# Nanobody variants against LURP-one-related 7

The target was Protein LURP-one-related 7 from Arabidopsis thaliana.

Target sequence: MADSETPYHPDPEDLRRIPVDLFASKKLPGLSSGDLGFADSSEHLVFILRKSSSSLKSLLDSSGVPLFSISRLHNGVWELHKGDVEKRKDLVLTVKRTSKRFSKTESEVSFAGESSENLVIKGVPFQKSCTIYSQDSIVAQTSLMYKLRQIYVGRSKFRLTIFPGSIDHSLVVAMVAIFLQG

Starting nanobody, numbered sequentially along the chain: ELQLVESGGGLVQAGGSLTVSCAASGRTFFNYAMGWSRQAPGKERELVAGVTENQSTYTADTVKGRFTISRDNAKNTLYLQMNSLKPEDTAMYYCAADKYFGQEGYEHFDYWGQGTQVTVSG

The predicted pose of the binder on its target:
Amino acid sequence: MADSETPYHPDPEDLRRIPVDLFASKKLPGLSSGDLGFADSSEHLVFILRKSSSSLKSLLDSSGVPLFSISRLHNGVWELHKGDVEKRKDLVLTVKRTSKRFSKTESEVSFAGESSENLVIKGVPFQKSCTIYSQDSIVAQTSLMYKLRQIYVGRSKFRLTIFPGSIDHSLVVAMVAIFLQG
Amino acid sequence: ELQLVESGGGLVQAGGSLTVSCAASGRTFFNYAMGWSRQAPGKERELVAGVTENQSTYTADTVKGRFTISRDNAKNTLYLQMNSLKPEDTAMYYCAADKYFGQEGYEHFDYWGQGTQVTVSG
Repeated sequence: MADSETPYHPDPEDLRRIPVDLFASKKLPGLSSGDLGFADSSEHLVFILRKSSSSLKSLLDSSGVPLFSISRLHNGVWELHKGDVEKRKDLVLTVKRTSKRFSKTESEVSFAGESSENLVIKGVPFQKSCTIYSQDSIVAQTSLMYKLRQIYVGRSKFRLTIFPGSIDHSLVVAMVAIFLQG
Repeated sequence: ELQLVESGGGLVQAGGSLTVSCAASGRTFFNYAMGWSRQAPGKERELVAGVTENQSTYTADTVKGRFTISRDNAKNTLYLQMNSLKPEDTAMYYCAADKYFGQEGYEHFDYWGQGTQVTVSG
């Protein structure tokens, strides 16, 4: 099926037309201790990442409702499933490391079923360097905040820029979370 | 709670080697990204190496090829093997840990040790 036949469904917030920034922070209003929050430019919480172990995480919406569970298999492949860690539903995608050269890492994202082409993630996980590609186009990219004046004083932070496209922002955040853990 | 205690520092001649260690106390060492930062007198703190909880490593260009970071999750211990040491490597070396995404070159780790002094003569 040609990709041009898929109906365009614009996001309610114009997210499909301009880049959107999310700001990762460990201290935000409404964020529980021990979680990592992703906030919009108005400091409103959008997603919550909760880590249970080095191999198990949950991505939650701003209300704390589980969106995805993220688990690492023994062979090193990561799986993203819909729903809570205790009640996993459909597999959505897998992420597999395909290259590691000193500090530089590349990973491949494979979507479940027969949908889109694979994505490639490149960067240096420890440095919070992460760029997600769809063929030649950039889907999303992180940038470090320590060299820029930040709205959130005195906290470790990075910015995730999501470029216009068809990929759900919650999936992008999940992919970034997987890649930056190594 | 994570507590970090460095050891193994000392005086070494230029060209020599030294291993510094960081013992972690606490139940969840394996959940943290870990790093080594150093601070020389009159200088800003510098991240020299890091390792994620899943063994992806980072080494700063200034020490690339000479320093190797490793972690032993069974022993709750982080290591920094330093080879071909130069007088410029003289600094207090600090172990650091962060639950979410380590940070380059800056004080963004949640937990820090007290440091161990490495002095390179010559």

All structures and outcomes here were computed, and none was measured in an experiment.

## 1. G50L and H108W

The variant carrying G50L in CDR2 and H108W in CDR3 ranked far lower than the starting design, which remained the current lead. G50 had only grazed target F126, while H108 had rested against target S156 and hydrogen-bonded to it. The variant could not be placed reliably on the target. Added bulk may have crowded either site, but the two effects could not be separated.

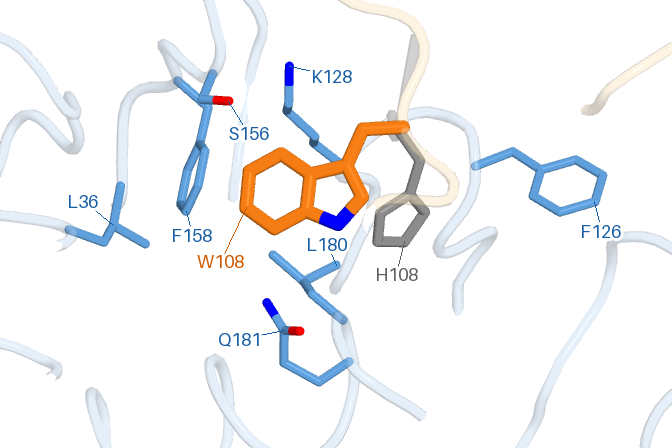
H108W near target F126, K128 and S156, with the old binder overlaid on the new pose (old side chain gray, new one orange, target residues blue). The close-ups each come from a single predicted structure, whose polar contacts are dashed; some don't hold up in repeat predictions, and the text doesn't count them.

## 2. T57Q and T59F

With T57Q and T59F in CDR2, the modelled interaction was essentially unchanged, and neither mutation was kept. The backbone of T57 had hydrogen-bonded to target S103, which Q57 merely brushed. F59 lay against target F102, as the threonine had. New hydrogen bonds elsewhere, including one from binder E53 to target Q181, may have offset the lost one.

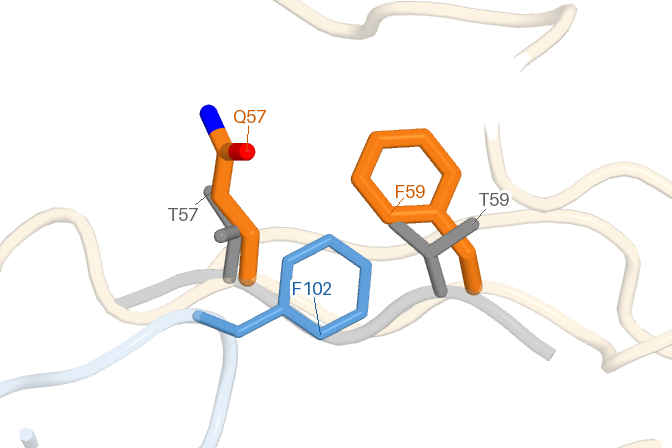
T57Q and T59F with target F102.

## 3. E104Y and H108F

Together, E104Y and H108F in CDR3 were predicted to destabilize the complex severely, so the current lead stood. E104 had hydrogen-bonded to target Q127, and H108 to target S156. Phenylalanine has no polar group for such a bond, and tyrosine put a large ring in place of a flexible acid. Either could have mattered, but no dependable pose emerged to show which.

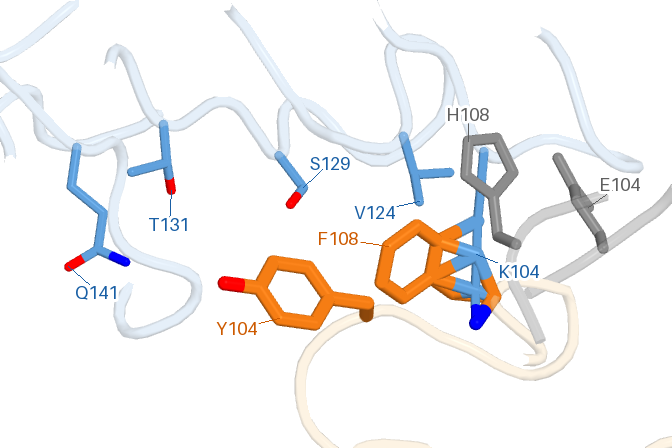
E104Y and H108F near target V124, S129 and T131, with the old binder overlaid on the new pose.

## 4. Q103S and H108Y

Pairing Q103S with H108Y in CDR3 made the modelled interaction stronger, and this variant became the current lead. Q103 had leaned on target K128, whereas the shorter serine only skimmed target F126 and K128. Y108 gave up the hydrogen bond to target S156 but lay against both S156 and K157, and its backbone bonded to target K26. A ring with a polar tip plausibly suited this serine and lysine surface, although the gain could not be assigned to one mutation.

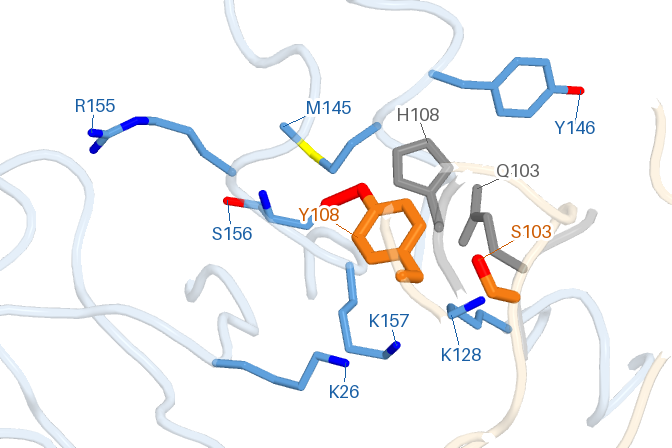
H108Y and Q103S with target K26, K128, S156 and K157.

## 5. E104M

E104M alone ranked far below the current lead and was dropped. It removed the CDR3 carboxylate that had hydrogen-bonded to target Q127, and the resulting pose was too uncertain to interpret. Taken with the E104Y variant, this suggested that large, mostly hydrophobic side chains fitted position 104 poorly. It did not establish that the hydrogen bond was essential.

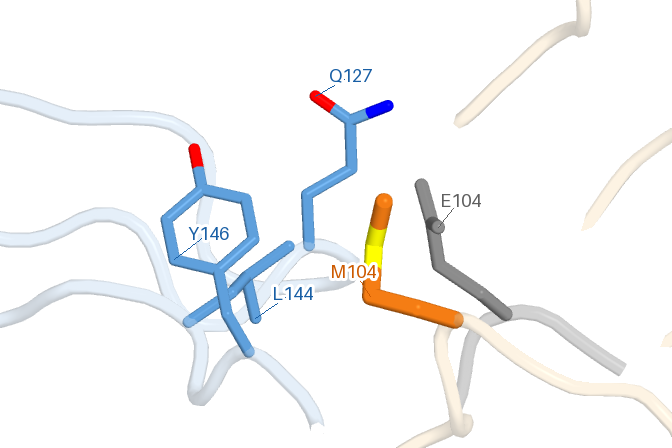
E104M with target Q127, L144 and Y146.

## 6. N31D and E104S

N31D in CDR1 and E104S in CDR3 were predicted to stabilize the complex, and both were carried forward. D31 retained the asparagine's hydrogen bonds to target K51 and S54 and its contact with target S53, while adding negative charge near the lysine. S104 exchanged the hydrogen bond to target Q127 for contact with target L144. Glutamate was therefore dispensable here, though either the new charge at 31 or the small polar side chain at 104 could have supplied the gain.

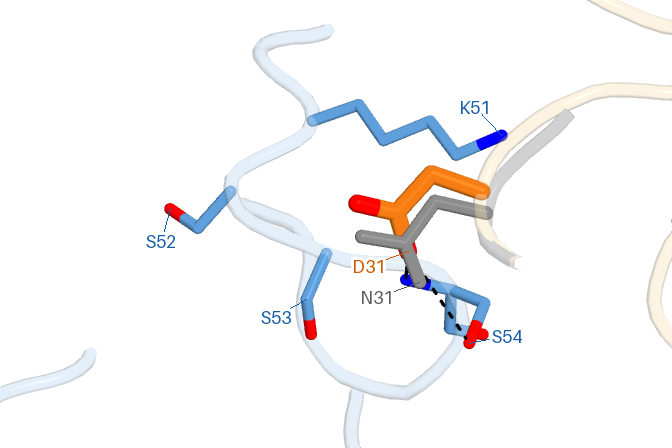
N31D with target K51, S52, S53 and S54.

## 7. E53Y and Y100V

After E53Y in CDR2 and Y100V in CDR3, the modelled interaction became much weaker, leaving the current lead in place. E53 had formed a salt bridge with target K51. Y100 had nestled among target G34, D35, L36, L49 and K51, hydrogen-bonding to the backbones of G34 and K51. No trustworthy pose was obtained. Losing the charge at 53, the ring and hydroxyl at 100, or both probably removed important anchoring.

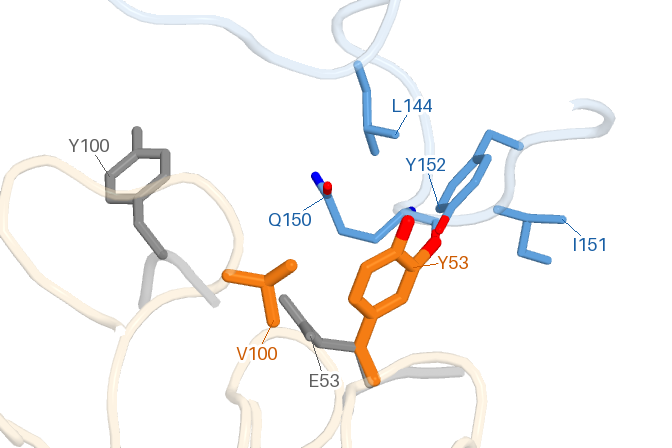
Y100V and E53Y near target L144, Q150, I151 and Y152, with the old binder overlaid on the new pose.

## 8. D31N and F101L

The reversion D31N, combined with F101L in CDR3, ranked much lower and was discarded. D31 had hydrogen-bonded to target K51 and S54, and F101 had occupied a largely hydrophobic patch formed by target L36, K128, F158, A177 and L180. The variant's placement was unreliable. Since asparagine had made similar contacts at 31 in earlier designs, the smaller leucine was the likelier cause, but it was not tested alone.

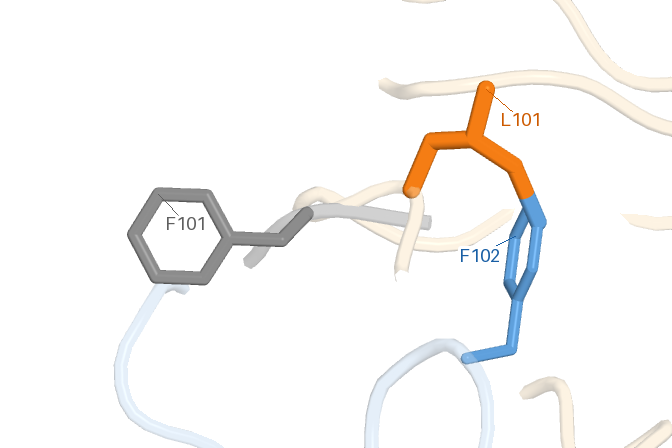
F101L near target F102, with the old binder overlaid on the new pose.

## 9. N54G and E107D

With N54G in CDR2 and E107D in CDR3, the modelled interaction became much stronger, and the variant took over as the current lead. N54 had hydrogen-bonded to target R72 and to the backbone of target Q181. G54 used its own backbone to bond with target R97 and Q181, and neighbouring binder E53 gained salt bridges to target K57 and R72. D107 preserved the glutamate's salt bridge to target K128.

Elsewhere, binder D31 shifted from target S53 and S54 to S55, and binder T52 lost its hydrogen bond to target Q181. Glycine may have let CDR2 settle against the basic residues, though the shorter acid at 107 could also have contributed.

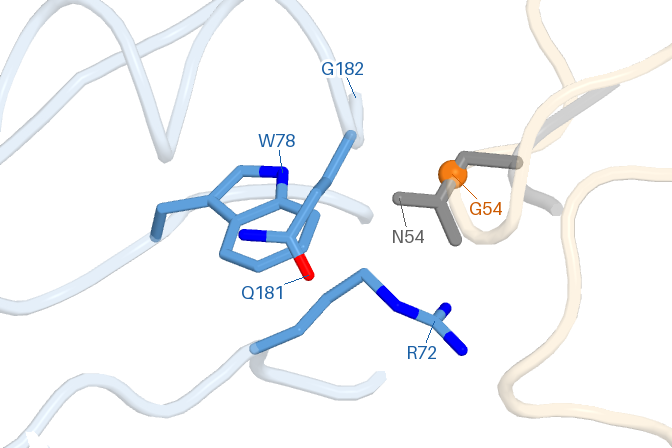
N54G with target R72, W78, Q181 and G182.

## 10. K99Q

K99Q in CDR3 ranked about level with the current lead and was not adopted. The lysine side chain had lain against target K51 and hydrogen-bonded to the backbones of target G34 and K51. Q99 kept only the bond from its own backbone to K51. That target lysine also switched its salt bridge from binder E53 to D31. Removing a positive charge beside it may have compensated for the lost contacts.

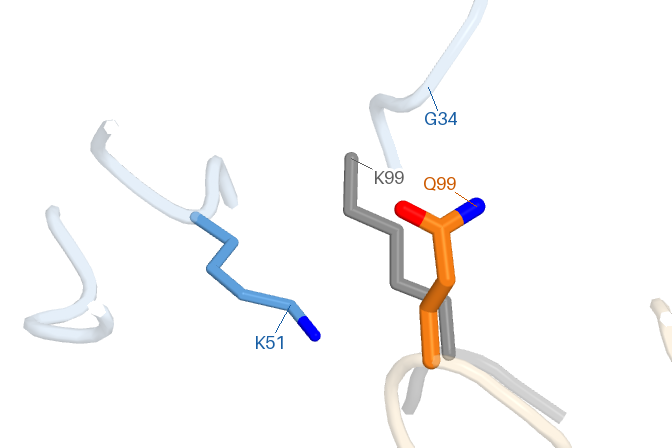
K99Q with target G34 and K51.

## 11. D110E

The CDR3 mutation D110E was predicted to destabilize the complex greatly, so aspartate stayed. D110 had formed a salt bridge with target K26, and the glutamate variant yielded no credible pose. Because the charge was unchanged, the extra methylene may have upset the geometry of the bridge or of the loop's base.

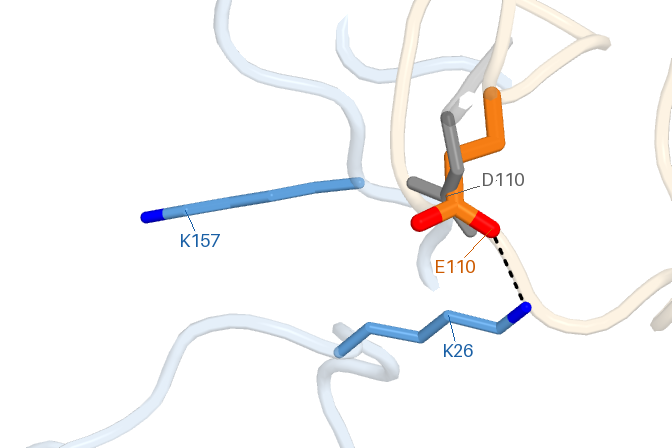
D110E with target K26 and K157.

## 12. Y106L and F109W

Introducing Y106L and F109W into CDR3 gave a far lower ranking, and the current lead was retained. Y106 had rested on target Y146, whereas leucine found no lasting partner. W109 contacted target F126, as the phenylalanine had, while binder E53 lost its salt bridge to target K57. The missing aromatic pairing or a shift caused by the larger indole could have been responsible.

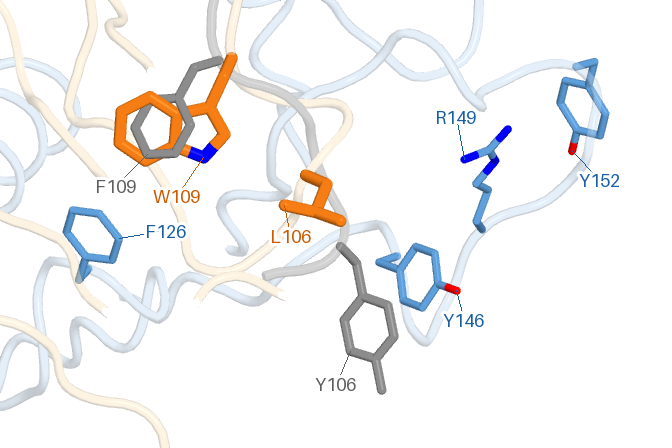
F109W and Y106L with target F126, Y146, R149 and Y152.

## 13. E53Q

E53Q in CDR2 sharply weakened the modelled interaction and was not kept. E53 had formed salt bridges with target K51, K57 and R72 and lain against target W78. Glutamine has nearly the same shape but no charge, and this variant could not be positioned with confidence. The single substitution pointed to negative charge as the key property at 53.

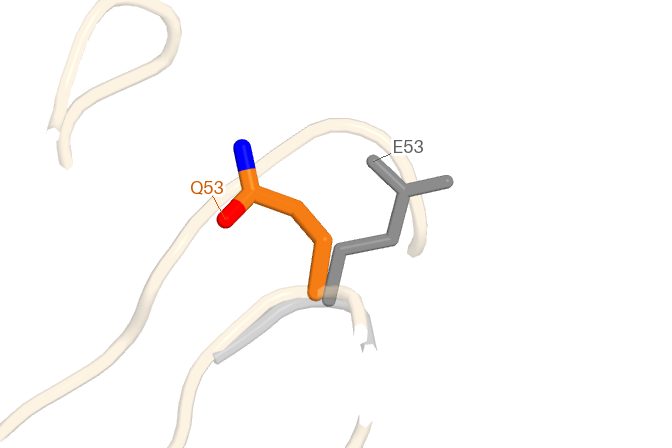
E53Q, with the old binder overlaid on the new pose and no target residue near enough to draw.

## 14. A33F and Y106M

A33F in CDR1 with Y106M in CDR3 ranked far lower, and neither was carried forward. A33 had scarcely reached target F126, whereas F33 pressed against target F126, L180 and Q181. M106 lost the tyrosine's contact with target Y146 and only grazed target I151. Binder L47 also parted from target F126, and binder E53 lost its salt bridge to target R72. The new ring may have displaced useful contacts, although the loss of Y106 was again a possible cause.

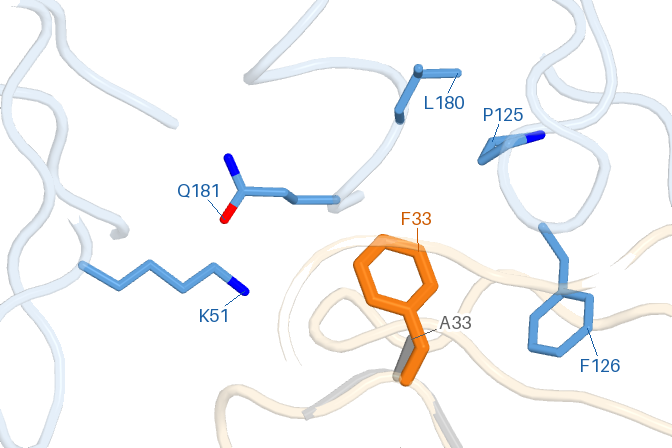
A33F with target K51, P125, F126, L180 and Q181.

## Final design and the target's preferences

Variant 9 was the best overall and ranked far higher than the start, with a confidently predicted interface. It carried N31D, N54G, Q103S, E104S, E107D and H108Y.

Final sequence: ELQLVESGGGLVQAGGSLTVSCAASGRTFFDYAMGWSRQAPGKERELVAGVTEGQSTYTADTVKGRFTISRDNAKNTLYLQMNSLKPEDTAMYYCAADKYFGSSGYDYFDYWGQGTQVTVSG

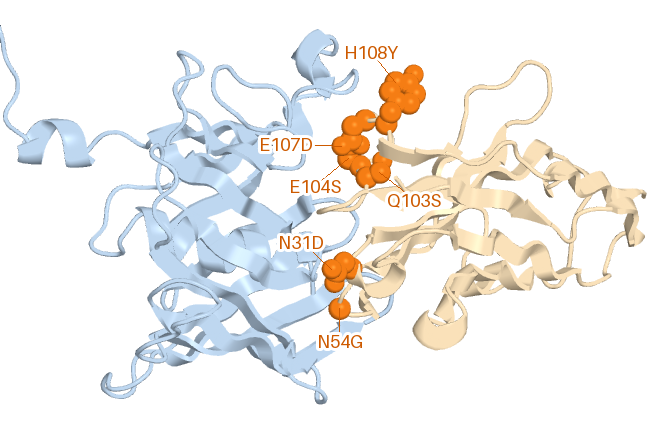
The whole final complex, with the target pale blue, the binder pale orange and side chains that differ from the start as orange spheres.

The predictions favored acidic binder residues facing the target's basic ones: E53 against K51, K57 and R72, D107 against K128, and D98 and D110 against K26. Single mutations suggested that charge mattered at 53 and side-chain length at 110.

They also favored aromatic residues in CDR3. Y100 bonded to the target backbone at G34, L49 and K51, F101 covered the patch around target L36 and F158, Y106 met target Y146, and Y108 lay on target V153. Binder L47, T52, Y58 and F109 gathered around target F126. Small residues at binder positions 54, 103 and 104 and aspartate at 31 accompanied the gains, always within paired mutations, while the substitutions at 57, 59 and 99 made little difference.

The predictions disfavored neutralizing binder E53, lengthening D110 and placing a large hydrophobic residue at 104. With less certainty, because the mutations came in pairs, they also argued against adding bulk at 33, 50 or 109 and against removing the rings at 100, 101 or 106.